Interviewer: The target is an HPF/RaiA family ribosome-associated protein from Actinomycetes: MHETHRDWSEPAFLTSGPVTEDERAAAREAVRAALEGTRETVRSVRVTLSVIDDPSLPRPALAQAVVEVGGGRLRAQAAARDLTEAIDLLRRRLSVRTACLRAG

The starting nanobody, numbered sequentially along its chain, is: QWQLVESGGGLVQAGGSLRLSCTASGRSFSANAFGWYRQTAGNEREWVAYILIGGFTLYADSVKGRFTISRDNAKNTVYLQMNSLKPEDTAVYYCAAIPYSKDSGTRKSQKRSWGQGTPVTVSS

Designer: All structures and binding effects here come from computation, not measurement.

Interviewer: The first trial is T106Y, in the binder's CDR3. The starting design has no reliable placement on the target, so Thr106 has no assignable contacts. Is any binding penalty predicted?

Designer: Yes, a penalty is predicted. The variant cannot be placed reliably either, so contacts offer no explanation. The starting design remains the baseline.

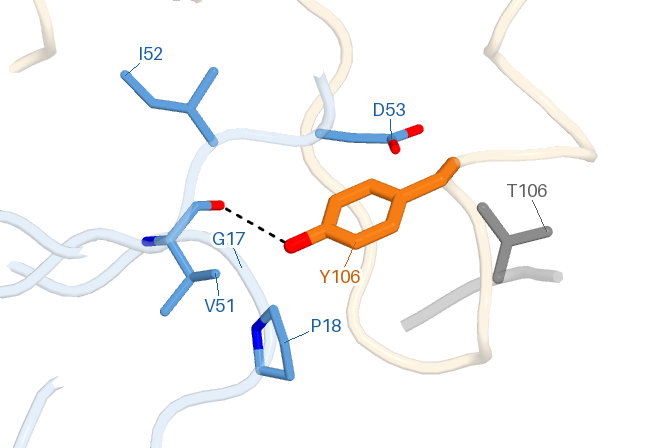
T106Y near target Gly17, Pro18 and Ile52, with the old binder overlaid on the new pose, the old side chain gray, the new one orange and target residues blue. Only one of the repeated predictions is pictured each time, with dashes for its possible hydrogen bonds; only those that persist from model to model count as bonds in the text.

Interviewer: Y100N replaces a CDR3 tyrosine whose partners are likewise uncertain. How would you characterise its impact on the bound state?

Designer: The modelled bound state is destabilised, so Tyr100 stays. Losing an aromatic surface may matter, but without a dependable pose that is a guess.

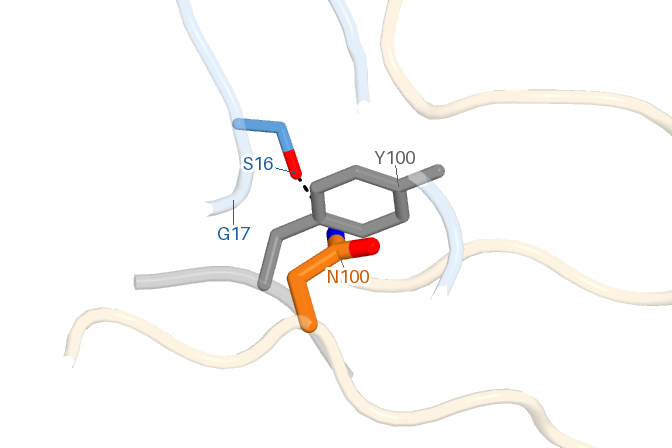
Y100N near target Ser16 and Gly17, with the old binder overlaid on the new pose.

Interviewer: Arg112, also in CDR3, has no trustworthy contacts either. Would R112H be worth keeping?

Designer: Not especially; predicted binding barely changes. The placement is still unresolved, and the baseline keeps arginine.

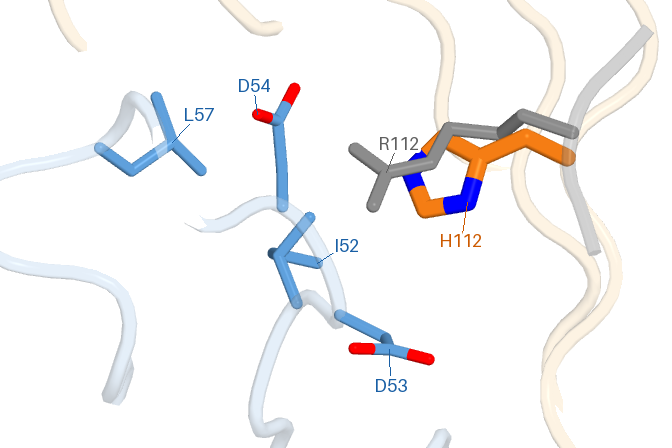
R112H with target Ile52, Asp53, Asp54 and Leu57.

Interviewer: L52F changes a CDR2 leucine, again with no defined partners. Does the variant gain or lose affinity compared with the baseline?

Designer: It gains predicted affinity and becomes the baseline. There is now a credible pose, with binder Phe52 resting against target Ile52 and Leu62. The broad ring probably covers these hydrophobic strand residues better than leucine can.

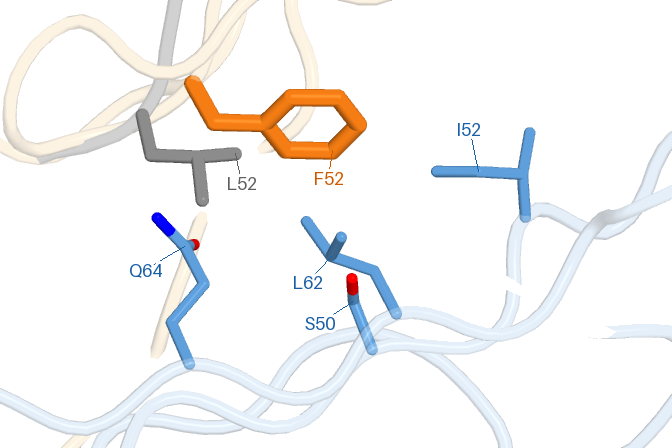
L52F with target Ser50, Ile52, Leu62 and Gln64.

Interviewer: In CDR3, Gln110 hydrogen-bonds to target Ser16 and the backbones of Val51 and Asp53, and lies against Gly17. If Q110N were made, would binding suffer?

Designer: No, binding is predicted to improve, and Q110N is carried forward. Asn110 contacts target Ser16 and Gly17 and keeps only the hydrogen bond to Val51. The shorter amide may fit more comfortably, though the contacts alone don't explain the gain.

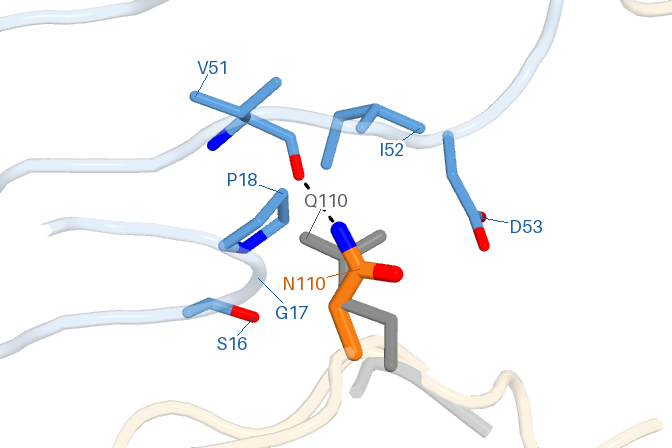
Q110N with target Ser16, Gly17, Val51 and Asp53.

Interviewer: The backbone of Gly54, in CDR2, hydrogen-bonds to target Arg75. Is the G54N variant predicted to bind more strongly?

Designer: No, it is predicted to bind far more weakly and loses its defined pose. Glycine allows backbone angles and close approaches that are harder for other residues, and this loop may need that. Gly54 stays.

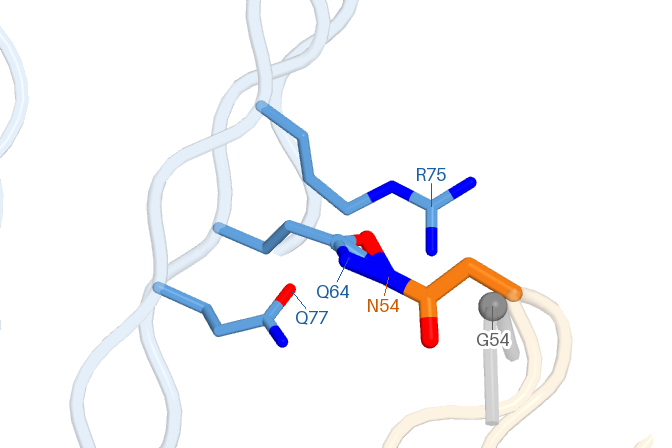
G54N with target Gln64, Arg75 and Gln77.

Interviewer: Binder Phe52 sits against target Ile52 and Leu62. Any binding penalty from F52V?

Designer: Yes, there is a computed penalty, so phenylalanine stays. Valine only grazes target Leu62, and binder Ile98 also loses its contact with target Ile52. Valine is hydrophobic but seems too short to fill this patch.

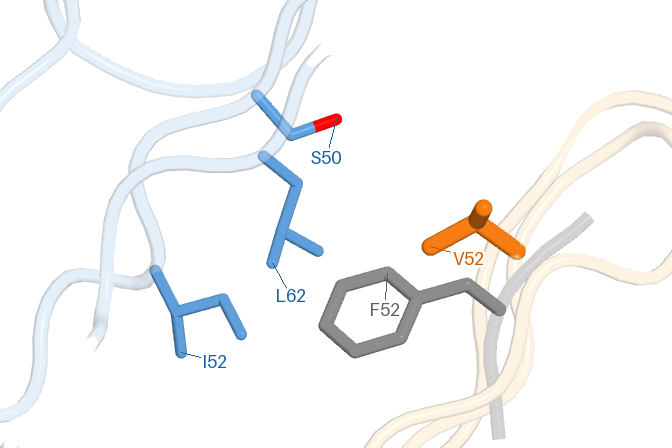
F52V with target Ser50, Ile52 and Leu62.

Interviewer: I53P/P99A/R112Y spans CDR2 and CDR3. The backbones of binder Ile53 and Pro99 hydrogen-bond to target Gln64 and Ser16, respectively. Binder Arg112 bonds to the backbone of target Asp53 and forms a salt bridge with Asp54. What happens to the bound state?

Designer: It is predicted to be stabilised, and all three substitutions join the baseline. Pro53 just brushes target Gln64, Ala99 keeps the backbone bond to Ser16, and Tyr112 skims target Ile52, Asp53 and Asp54. Binder Asn110 also loses contact with target Gly17. These lighter contacts don't account for the gain. Adding one proline and removing another may favor better loop shapes, but no single substitution can take the credit.

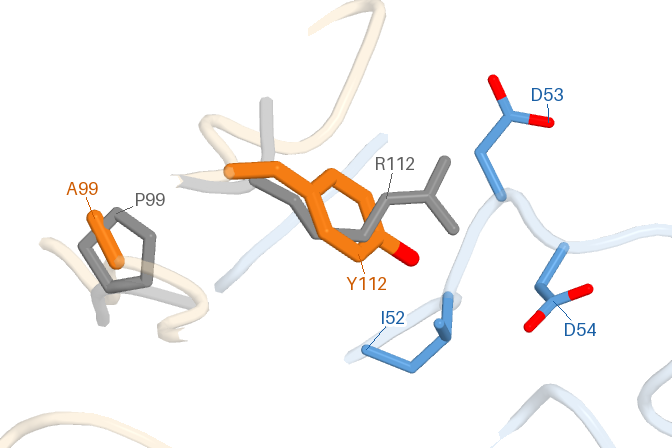
R112Y and P99A with target Ile52, Asp53 and Asp54.

Interviewer: Binder Tyr100 now lies across target Leu14, Thr15, Ser16, Thr48 and Ser50, and hydrogen-bonds to Ser50. Does Y100L gain or lose affinity?

Designer: It loses a great deal of predicted affinity, and no reliable pose remains. Leucine has neither the flat ring nor the hydroxyl, which together probably suit this partly polar strand surface. The baseline keeps tyrosine.

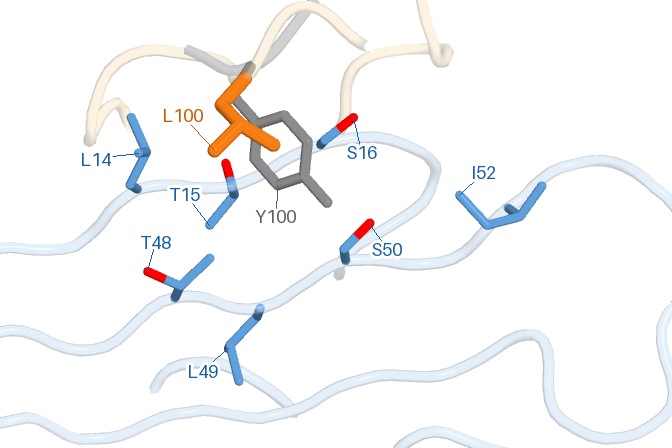
Y100L with target Leu14, Thr15, Ser16, Thr48 and Ser50.

Interviewer: Ile98, in CDR3, leans on target Ile52. Would binding suffer with I98T?

Designer: Yes, modelled binding suffers badly, and the placement becomes uncertain. The smaller, more polar threonine likely weakens the hydrophobic cluster around target Ile52. Ile98 is retained.

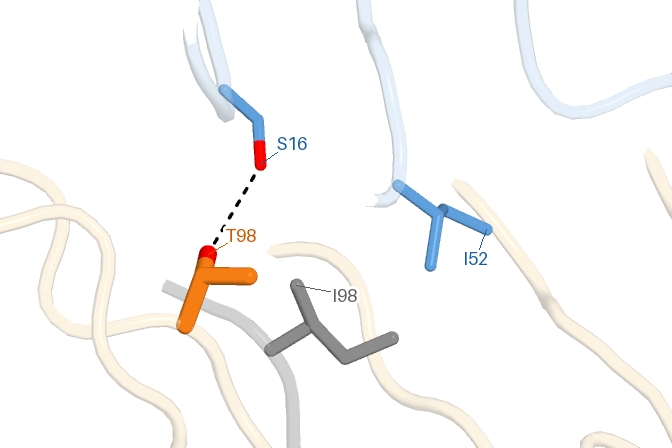
I98T with target Ser16 and Ile52.

Interviewer: In the current baseline, binder Asn110 hydrogen-bonds to target Ser16 and the backbones of Val51 and Asp53, and contacts Ile52. Is N110F predicted to bind more strongly?

Designer: No, far more weakly in the prediction, so it is dropped. Its contacts cannot be assigned, but phenylalanine's side chain cannot make those hydrogen bonds and may be too bulky for the space.

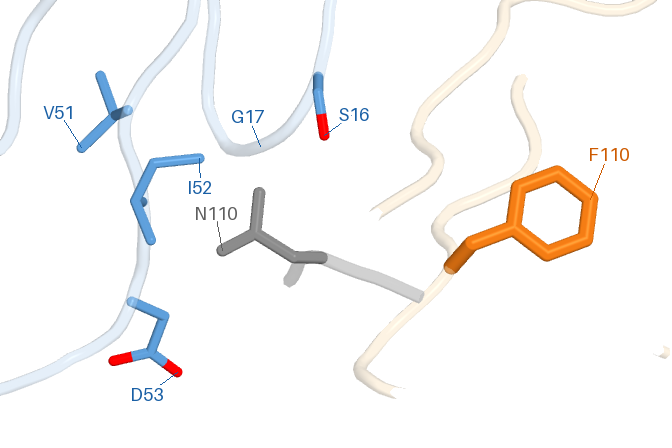
N110F overlaid on the earlier design's pose, with target Ser16, Val51, Ile52 and Asp53.

Interviewer: F52Y adds a hydroxyl to the binder ring that covers target Ile52 and Leu62. Does that carry a penalty?

Designer: Yes, a large predicted penalty, and Phe52 stays. Tyrosine touches the same target residues, so the contacts don't explain it. One possibility is that the hydroxyl gives up water without finding a hydrogen-bond partner.

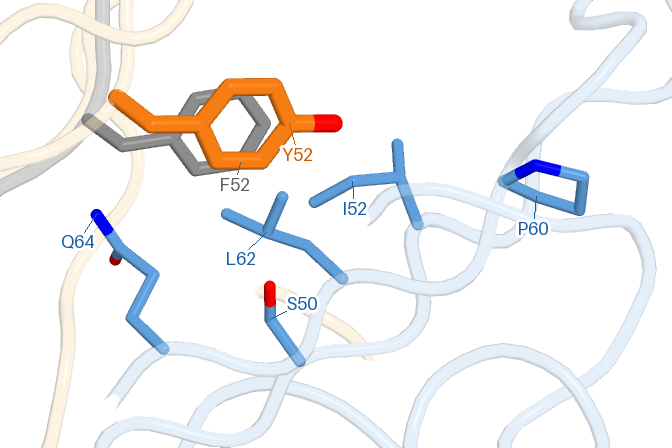
F52Y with target Ile52, Pro60, Leu62 and Gln64.

Interviewer: Binder Tyr112 makes only glancing contact with target Ile52, Asp53 and Asp54. How does Y112N affect the bound state?

Designer: The computed bound state is strongly destabilised, with no convincing pose, so Tyr112 remains. Such light contacts hardly explain so large a loss. A big side chain here may shelter the interface or support the shape of CDR3.

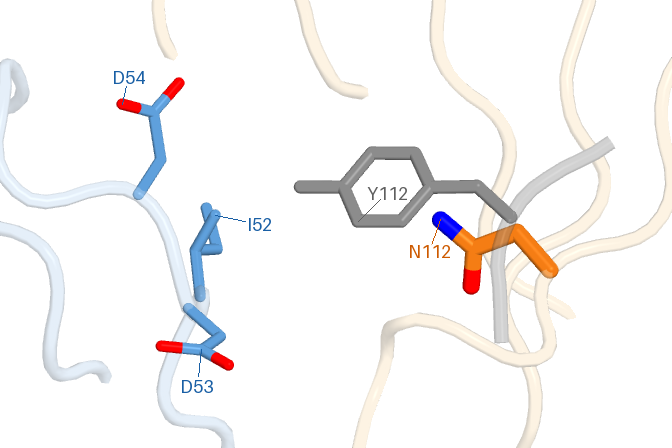
Y112N with target Ile52, Asp53 and Asp54.

Interviewer: Consider F52N/Y100L/N110Q. Binder Phe52 covers target Ile52 and Leu62, Tyr100 spans the target strands around Leu14 and Ser50, and Asn110 bonds to target Ser16, Val51 and Asp53. Would the combination be worth keeping?

Designer: No, predicted binding declines sharply, and the binder has no clear placement. Y100L was very damaging alone and could be enough to explain this, although the shares cannot be separated. The baseline is unchanged.

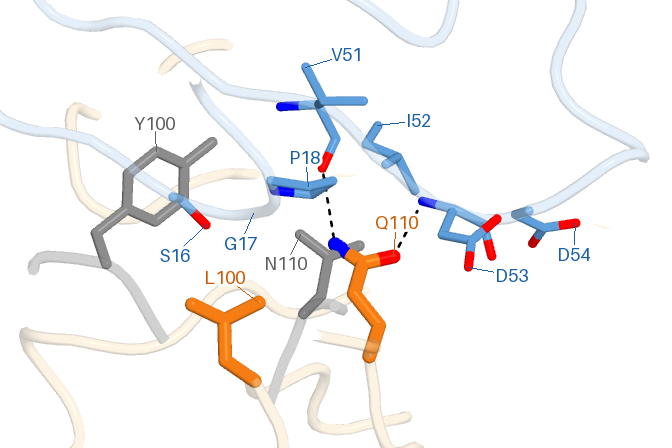
N110Q and Y100L with target Ser16, Gly17, Val51 and Asp53.

Interviewer: N110R puts arginine in place of the binder amide that bonds to target Ser16, Val51 and Asp53. Is affinity gained or lost?

Designer: Much of the predicted affinity is lost, along with any dependable pose, so Asn110 stays. Arginine can donate hydrogen bonds, but its length and charge probably fit poorly so close to the target's backbone.

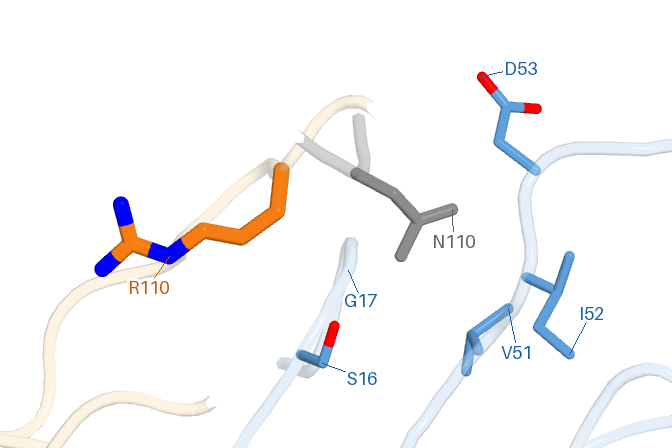
N110R with target Ser16, Gly17, Val51 and Asp53.

Interviewer: A31L/Y100L/N110Q involves CDR1, where Ala31 lightly touches target Leu14. It also replaces binder Tyr100 on the target's strands and Asn110 beside target Ser16, Val51 and Asp53. Would binding suffer?

Designer: Yes, it is expected to suffer severely, and none of these is kept. The new contacts are unresolved. With Y100L present again, this trial says little about leucine at binder position 31.

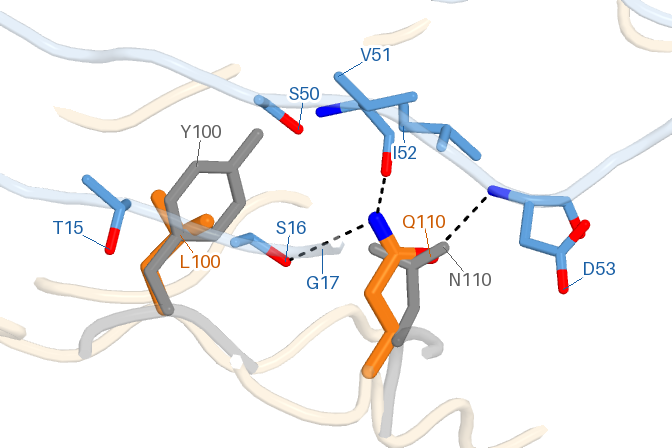
N110Q and Y100L with target Thr15, Ser16, Ser50 and Val51.

Interviewer: N110Q alone lengthens the binder side chain that bonds to target Ser16, Val51 and Asp53 and touches Ile52. Is it predicted to bind more strongly?

Designer: No, predicted binding is weaker, so asparagine stays. Gln110 keeps those contacts and adds one with target Gly17, but binder Ile98 loses its packing against target Ile52. The extra methylene may nudge the loop out of position, which would also fit the earlier gain from Q110N.

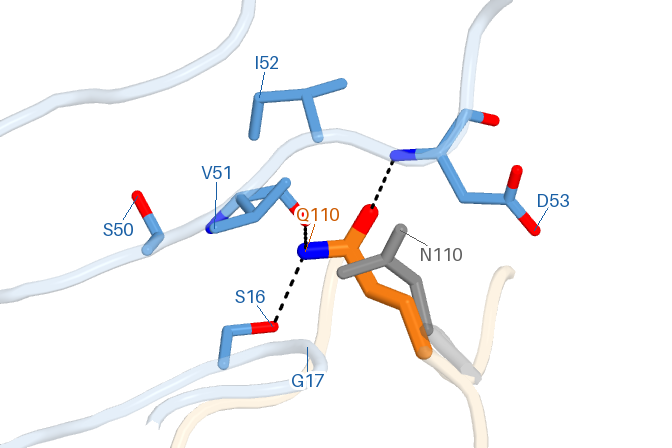
N110Q with target Ser16, Gly17, Val51, Ile52 and Asp53.

Interviewer: Ser101, in CDR3, shares a backbone-to-backbone hydrogen bond with target Thr15. Any binding penalty from S101Y?

Designer: None; it's a predicted bonus, and the substitution is kept. Tyr101 preserves that bond, while binder Tyr112 gains a hydrogen bond to target Asp53. The new ring has no evident target contact of its own, so it may help indirectly by settling CDR3.

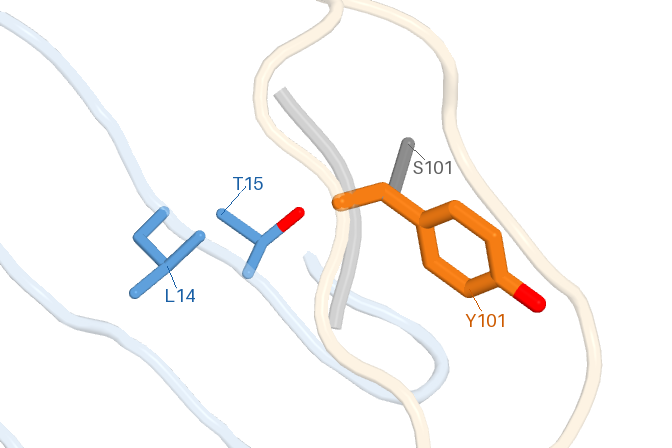
S101Y with target Leu14 and Thr15.

Interviewer: Which design comes out best overall?

Designer: The one carrying L52F/I53P/P99A/S101Y/Q110N/R112Y. It is predicted to bind far better than the start, though confidence in its modelled interface is only moderate. Its sequence is: QWQLVESGGGLVQAGGSLRLSCTASGRSFSANAFGWYRQTAGNEREWVAYIFPGGFTLYADSVKGRFTISRDNAKNTVYLQMNSLKPEDTAVYYCAAIAYYKDSGTRKSNKYSWGQGTPVTVSS

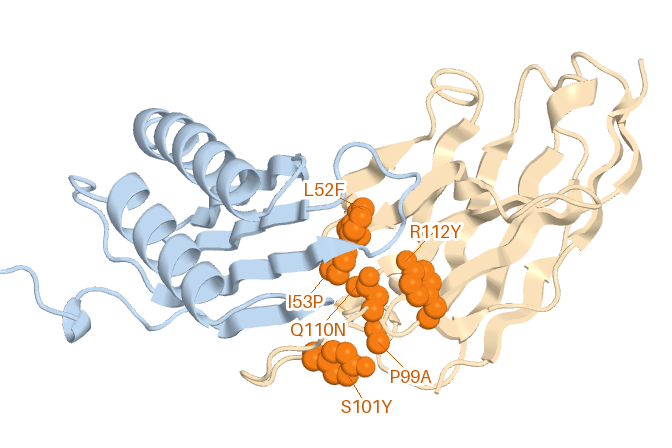
The whole final complex, with the target pale blue, the binder pale orange and side chains that differ from the start as orange spheres.

Interviewer: What does this target want from a binder?

Designer: The predictions favor hydrophobic cover over target Ile52 and Leu62, with phenylalanine at binder position 52 and isoleucine at 98. Around them, binder Tyr50 contacts target Ile52 and Leu57, and binder Phe56 meets target Leu62, Gln77 and Ala79. The framework joins in, with Trp47 against target Ser56 and Leu57, and Tyr37, like Tyr50, hydrogen-bonding to target Asp54. No trial varies those surrounding aromatics, so their importance is untested.

Along the more polar surface, the predictions favor binder Tyr100 lying across the strands and bonding to target Ser50, and the short amide of Asn110 reaching target Ser16 and the backbones of Val51 and Asp53. They also favor Gly54, Tyr101 and Tyr112 in the binder, perhaps partly for loop shape. Shape is likely to matter because the backbones of binder Pro53, Ala99 and Tyr101 bond to target Gln64, Ser16 and Thr15, respectively.

In the binder, the predictions argue against shrinking Phe52 or giving it a hydroxyl, putting asparagine at 54, making position 98 smaller and polar, trading Tyr100 or Tyr112 for a small non-aromatic residue, and placing a longer or bulkier side chain at 110.